Engineer: The target is an HPt domain-containing protein from Abyssibacter profundi: MTKLRSSRFAWPVCRQQLGGADNSVLPLESNVLRRLATDIGEEGLQQALALFHEELSQVADELTPVALDSARLAKQAHVIKSSSATFGATLLRELAADIESRAQSGEPVPVADLQRLQAVLVDTMAAVTAELDAGGR

The starting binder is a nanobody: QVQLVESGGGLVQVGGSLRLSCVVSGSDFSDQMVGWYRQAPGKRREMVADITGAGSAFYAGSVKGRFTISRDNAKKTSYLQMNNVKPEDTGVYYCRLLDVLVYWGQGTQVTVSS

Predicted complex (target, then binder):
Amino acid sequence: MTKLRSSRFAWPVCRQQLGGADNSVLPLESNVLRRLATDIGEEGLQQALALFHEELSQVADELTPVALDSARLAKQAHVIKSSSATFGATLLRELAADIESRAQSGEPVPVADLQRLQAVLVDTMAAVTAELDAGGR
Amino acid sequence: QVQLVESGGGLVQVGGSLRLSCVVSGSDFSDQMVGWYRQAPGKRREMVADITGAGSAFYAGSVKGRFTISRDNAKKTSYLQMNNVKPEDTGVYYCRLLDVLVYWGQGTQVTVSS
Repeated sequence: MTKLRSSRFAWPVCRQQLGGADNSVLPLESNVLRRLATDIGEEGLQQALALFHEELSQVADELTPVALDSARLAKQAHVIKSSSATFGATLLRELAADIESRAQSGEPVPVADLQRLQAVLVDTMAAVTAELDAGGR
Repeated sequence: QVQLVESGGGLVQVGGSLRLSCVVSGSDFSDQMVGWYRQAPGKRREMVADITGAGSAFYAGSVKGRFTISRDNAKKTSYLQMNNVKPEDTGVYYCRLLDVLVYWGQGTQVTVSS
């Protein structure tokens, strides 16, 4: 079974710039990545980030314009919530936690929330790719 | 309190097989990356294999095709199946759980003899 790295049809991505006067919320917390590198080495971090990216890509491929059933959505949200906590993807973790909670309770998850999840997934994957490129060369 | 306990190490002949186990307690385990590292005398600890909660695995080039990492989430256990072992596989093998913090086991010695 070949792992998919490419997005199939993705939802339209709204290019929202991180605005406001505060420091923008970065997709990955650099202090978390630095601590991981100290603990598991640069090569260990590179490989863990590659696995994280692959996991996010698989979730993004399943998150289609056609709504997932609640059980599957809750499982997918749970997976990325946990991985996001590990790598300091705080916004993704918070959004995934909200979606998991709603899916588990049987509440409908609005399409707008799924669109936001998709956008944050894409931003997070781009940030992981940037970290892999920077650490690899 | 998170604890990782490795077992299954020992003496194995070149070309032989050995299976290491890592039992995790005090954590959810199921969604956390678990990995195996090893350290030979006088060398730095190096990654051997890593596996996500969903089962996606990565291997160091030196062990690819010979070692297999797996997990049983119900038992909160990771396994490292070592086949066709070589003298350079000798070392202390450590289990690592990647959560918000990094947790290490105490290690299990593997010695490959000719």

How does it sit?

Analyst: All structures and outcomes here are computed predictions, not assay measurements. Numbering runs sequentially along each chain, not by an antibody scheme.

The nanobody lies against a helical surface. In CDR1, Met33 meets the target's Ala48, Leu51, Phe52 and Phe87, while Asp31 hydrogen-bonds to target His78. CDR2 residues Asp50, Thr52 and Phe58 gather around target Leu51. In CDR3, Leu98 rests against target Leu36, Thr86 and Phe87, and Arg96 and Val102 join framework residues Tyr37 and Trp104 around target Ile40.

Engineer: What do D28E and Q32S do together in CDR1?

Analyst: They are predicted to weaken binding. Binder Asp28 only grazes target His78, and Gln32 has no steady partner, yet the new design has no reliable placement. These sparse contacts don't explain the loss, and neither substitution can be singled out.

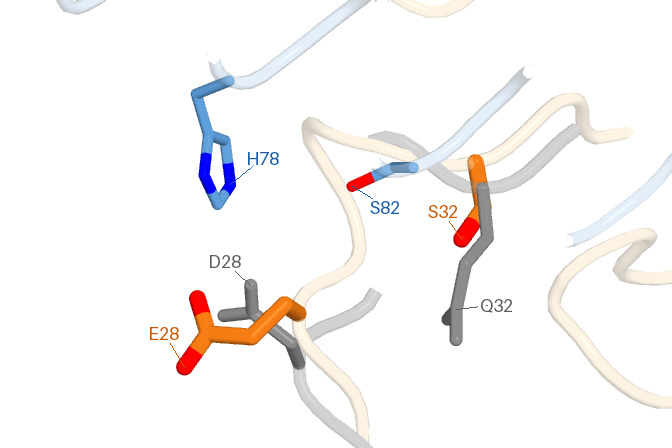
D28E and Q32S with target His78 and Ser82, showing old side chains in gray, new ones in orange and target residues in blue. These views use one predicted model apiece and draw its polar contacts as dashes; the discussion ignores those that don't recur across predictions.

Engineer: What about F58N in CDR2?

Analyst: Predicted binding is much weaker. The binder's Phe58 lies against target Gln47 and Leu51, whereas with asparagine the model cannot place the nanobody confidently. A small polar amide probably makes a poor cover for that leucine.

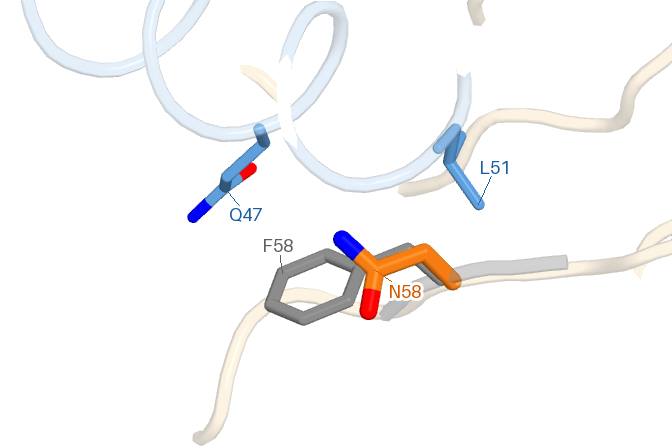
F58N laid onto the earlier design's pose, with target Gln47 and Leu51.

Engineer: And D99A in CDR3?

Analyst: That is predicted to strengthen binding. Asp99 only brushes target Thr86, while Ala99 forms a backbone hydrogen bond to it. Removing the charged side chain may let the loop settle closer. The A99 variant replaces the start as the working design.

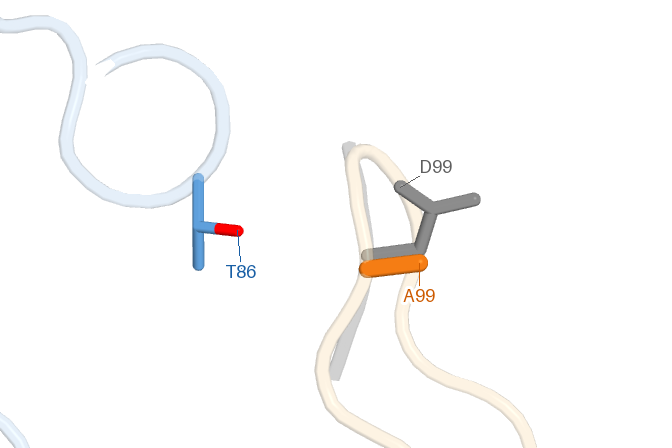
D99A beside target Thr86.

Engineer: How does T52N in CDR2 compare with that?

Analyst: It is more likely to bind, by the model, and is carried forward. Both threonine and asparagine contact target Leu51, but binder Phe58 now also reaches target Ala50. The benefit may come from a small adjustment of the loop.

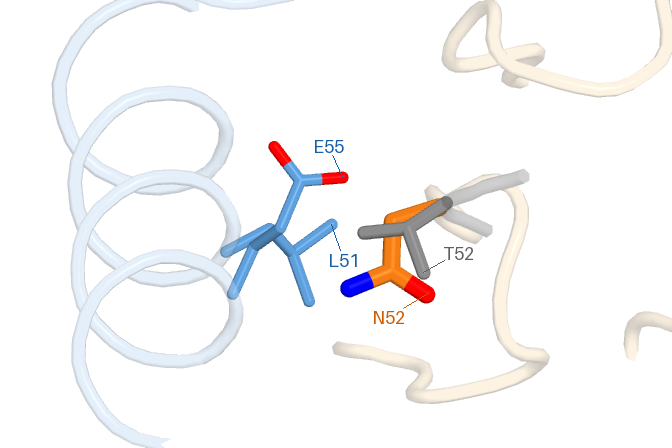
T52N with target Leu51 and Glu55.

Engineer: Suppose CDR2 takes both I51F and S56D.

Analyst: The pair is predicted to be very damaging. Beforehand, binder Ile51 skims target Leu51, and Ser56 lies at the edge of target Leu51, Glu54 and Gln58. Afterward, no dependable pose emerges. Aspartate might repel Glu54, but this design cannot separate the two substitutions.

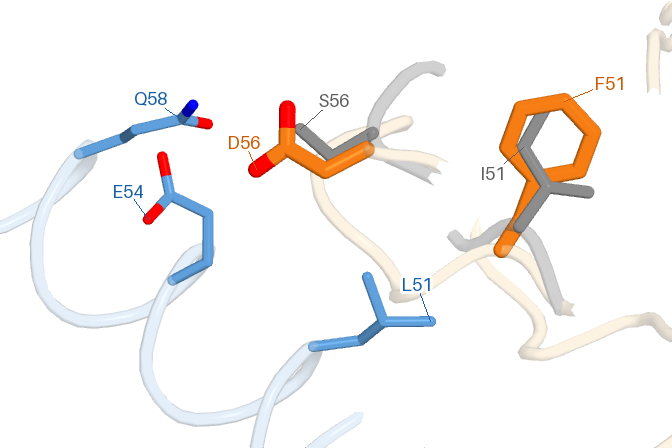
I51F and S56D laid onto the earlier pose, with target Leu51, Glu54 and Gln58.

Engineer: What happens with N52D?

Analyst: Predicted binding is far weaker. Binder Asn52 sits against target Leu51, while the aspartate design finds no convincing fit. The two side chains are nearly the same shape, which points to charge, perhaps an acid brought too near target Glu55.

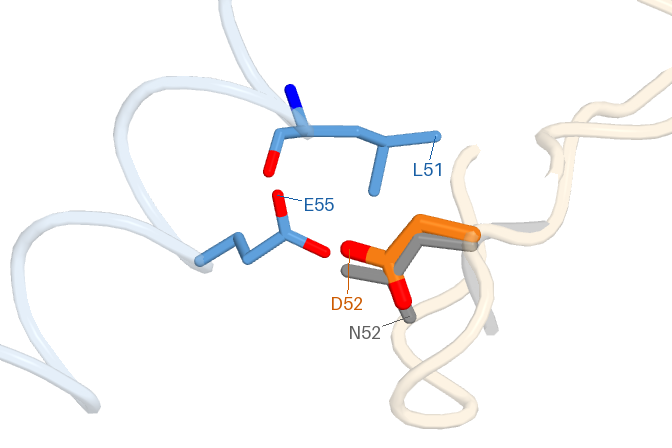
N52D laid onto the earlier pose, with target Leu51 and Glu55.

Engineer: And I51F alone?

Analyst: It is predicted to weaken binding. Either side chain only grazes target Leu51, but contacts change elsewhere. Binder Asp28 gains a hydrogen bond to target His78, and the Gly53 backbone gains one to target Glu55. Meanwhile, binder Met33, Tyr37 and Phe58 lose target Ala48, Ile40 and Ala50, respectively. The new hydrogen bonds apparently don't repay the lost nonpolar packing.

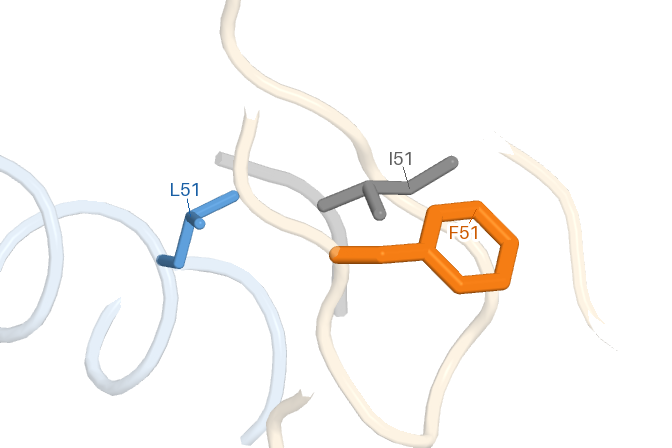
I51F beside target Leu51.

Engineer: What does D50Y do at the start of CDR2?

Analyst: It makes the design much less likely to bind, by the model. Tyrosine keeps the aspartate's contact with target Leu51, but the nanobody shifts. Its Met33 loses target Ala48 and Phe52, and its Ala99 loses the hydrogen bond to target Thr86. The ring may be too bulky here.

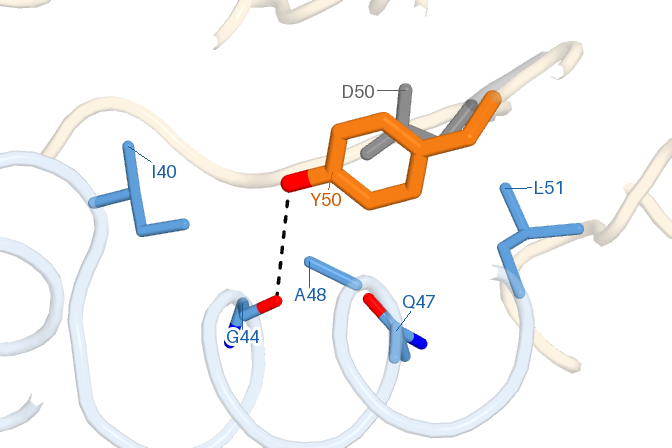
D50Y with target Ile40, Gly44, Gln47, Ala48 and Leu51.

Engineer: How about S56R in the same loop?

Analyst: It is predicted to be tolerated, with binding about unchanged. Serine lightly touches target Leu51, Glu54 and Gln58, while arginine lies more fully against Leu51. That closer contact brings no evident benefit, so the working design keeps Ser56.

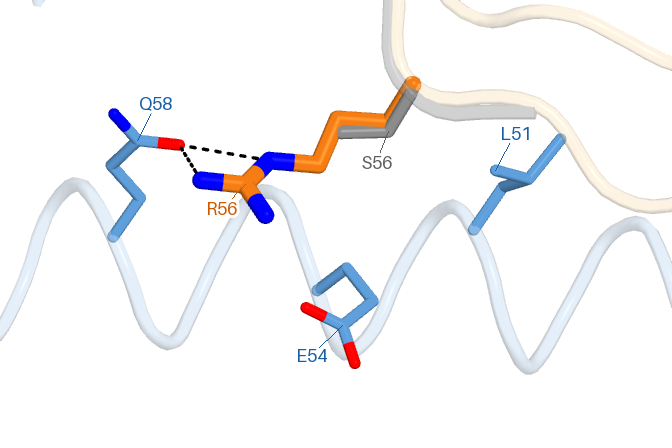
S56R with target Leu51, Glu54 and Gln58.

Engineer: What comes of F58I?

Analyst: Predicted binding is stronger, and Ile58 joins the working design. Isoleucine retains phenylalanine's contacts with target Gln47 and Leu51 while giving up Ala50. A compact, branched hydrocarbon may fit this helix better than a ring, even though it reaches less of the surface.

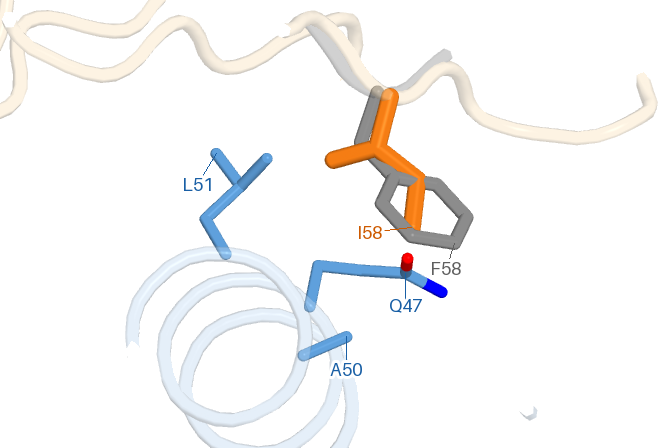
F58I with target Gln47, Ala50 and Leu51.

Engineer: And N52M on that design?

Analyst: It is predicted to weaken binding sharply. In the working design, Asn52 now only brushes target Leu51 and Glu55. Methionine instead reaches target Phe87, and binder Met33 loses target Phe52. Binder Asp31 also trades contact with target Val79 for a backbone hydrogen bond to Ser82. The longer side chain may intrude on the patch Met33 occupies.

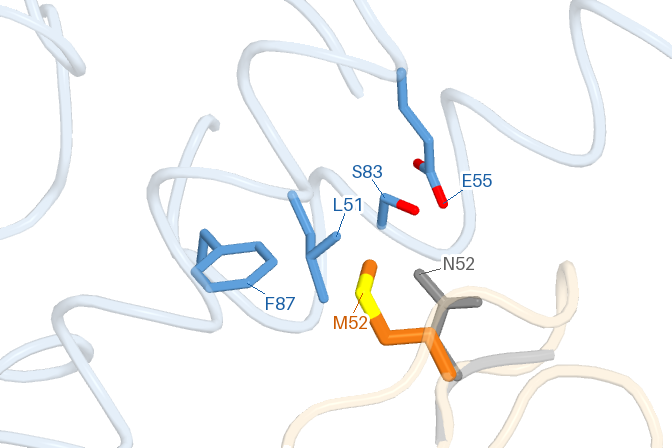
N52M with the old binder laid onto the new pose, showing target Leu51, Glu55, Ser83 and Phe87.

Engineer: How does D50F fare?

Analyst: Predicted binding is much weaker. Where aspartate contacts target Leu51, phenylalanine lies against Gly44, Gln47 and Ala48. The binder's CDR3 loosens: Leu98 and Ala99 lose their hold on target Thr86, and Val102 leaves target Ile40. Both aromatic substitutions here cost the Ala99 hydrogen bond, suggesting that bulk disturbs the wider interface.

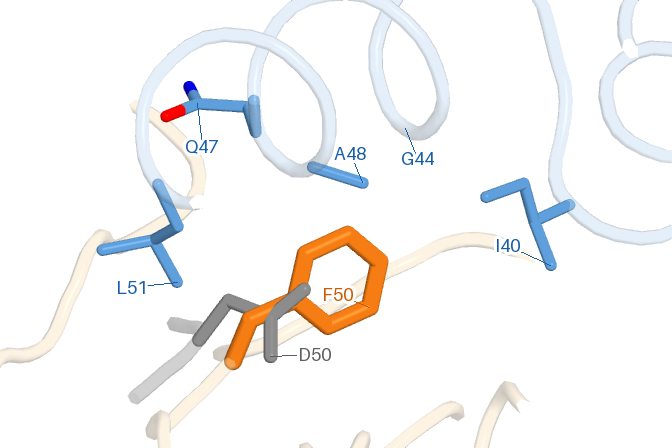
D50F with target Ile40, Gly44, Gln47, Ala48 and Leu51.

Engineer: What about I58V in CDR2 with V100L in CDR3?

Analyst: Together they are predicted to be advantageous, and both are kept. Valine meets target Gln47 and Leu51 as isoleucine does, and Leu100, like Val100, only skims target Ala85 and Thr86. Binder Asn52 regains closer contact with target Leu51. That may contribute, but neither substitution can take the credit alone.

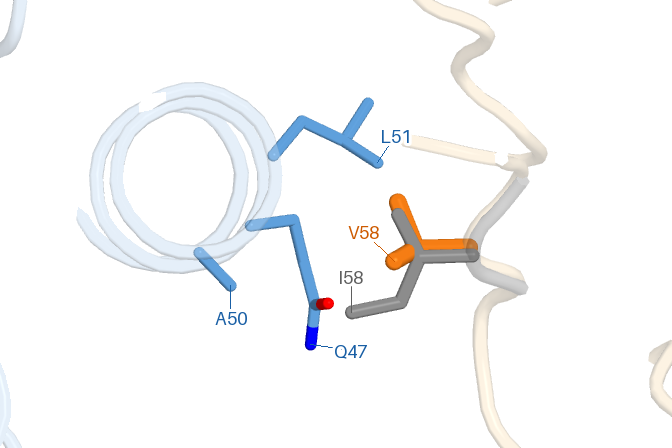
I58V with target Gln47, Ala50 and Leu51.

Engineer: From there, what does V58Q do?

Analyst: The design becomes far less likely to bind, by the model. Valine's packing against target Gln47 and Leu51 gives way to an uncertain placement of the whole nanobody. As with asparagine at this position, a polar amide seems ill suited to the patch.

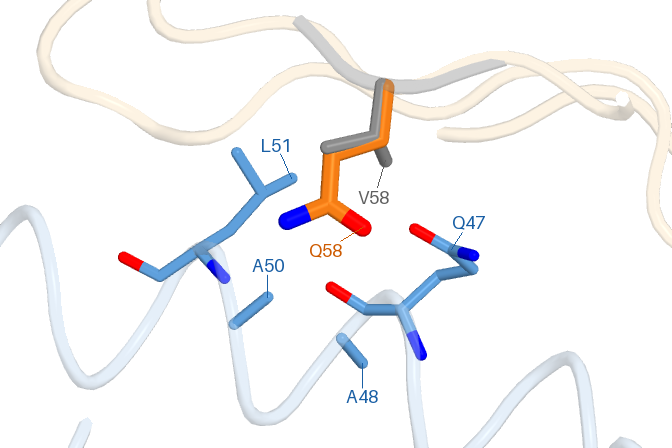
V58Q laid onto the earlier pose, with target Gln47, Ala48, Ala50 and Leu51.

Engineer: And V58Y?

Analyst: It is predicted to be highly damaging. Tyrosine keeps valine's contacts with target Gln47 and Leu51 and adds Ala50, while binder Asp28 gains a hydrogen bond to target His78. These gains don't explain the outcome, though it fits a preference for compact hydrocarbons here.

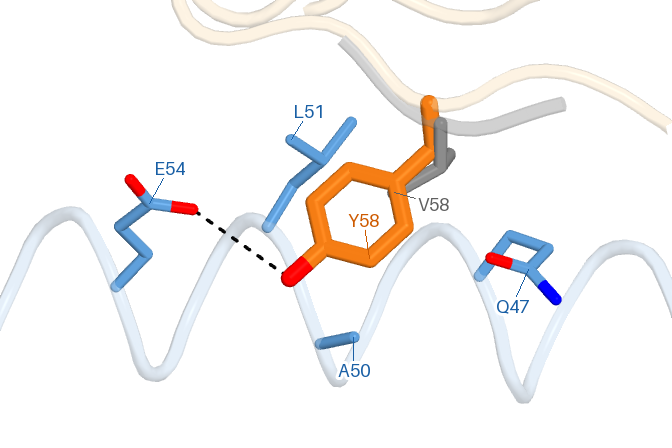
V58Y with target Gln47, Ala50, Leu51 and Glu54.

Engineer: What if V58F comes with L101F in CDR3?

Analyst: Predicted binding is much weaker. Phenylalanine, like valine, contacts target Gln47 and Leu51, and binder position 101 has no steady partner before or after. Elsewhere, binder Met47 loses target Gly44, and Asn52 loses target Leu51. The ring at 58 may displace its neighbors, but an indirect effect of L101F remains possible.

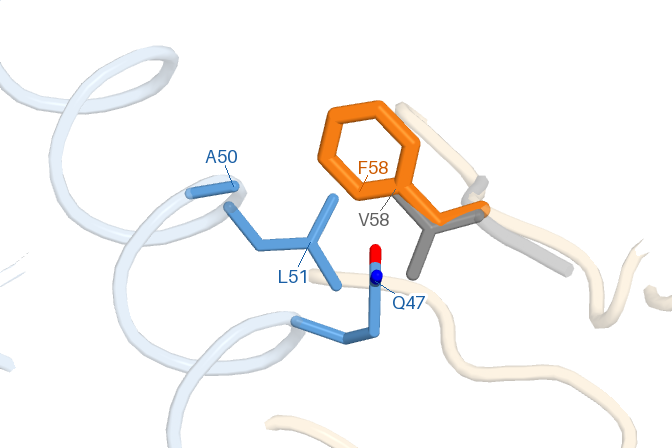
V58F with target Gln47, Ala50 and Leu51.

Engineer: Which design comes out best overall?

Analyst: The one carrying T52N, F58V, D99A and V100L. Its predicted binding is far stronger than the starting design's, and its interface is modelled with confidence. Its sequence is: QVQLVESGGGLVQVGGSLRLSCVVSGSDFSDQMVGWYRQAPGKRREMVADINGAGSAVYAGSVKGRFTISRDNAKKTSYLQMNNVKPEDTGVYYCRLLALLVYWGQGTQVTVSS

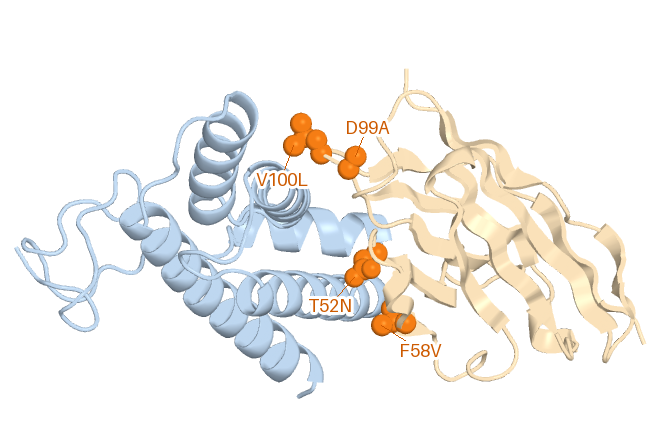
The whole final complex, with the target pale blue, the binder pale orange and side chains that differ from the start as orange spheres.

Engineer: So what does this target want from a binder?

Analyst: The predictions favor close coverage of its nonpolar helical surface. Binder Met33 meets target Ala48, Leu51, Phe52 and Phe87. Binder Asp50, Asn52 and Val58 surround target Leu51, while Tyr37, Arg96, Val102 and Trp104 enclose target Ile40. Hydrogen bonds run from binder Asp31, Trp104 and the Ala99 backbone to target His78, Asp39 and Thr86, respectively. Of these binder positions, only 50, 52, 58 and 99 are varied, so the case for the others rests on contacts alone.

At 58, the model prefers a compact, branched hydrocarbon: isoleucine, or valine paired with Leu100. At 52 it prefers neutral asparagine, and at 99 alanine over aspartate. Position 56 tolerates arginine without gain. The predictions argue against aromatic rings at 50 and 51, aspartate or methionine at 52, and amides or rings at 58. They also caution against chasing an extra contact, particularly when it costs the packing around binder Met33 or the backbone hydrogen bond to target Thr86.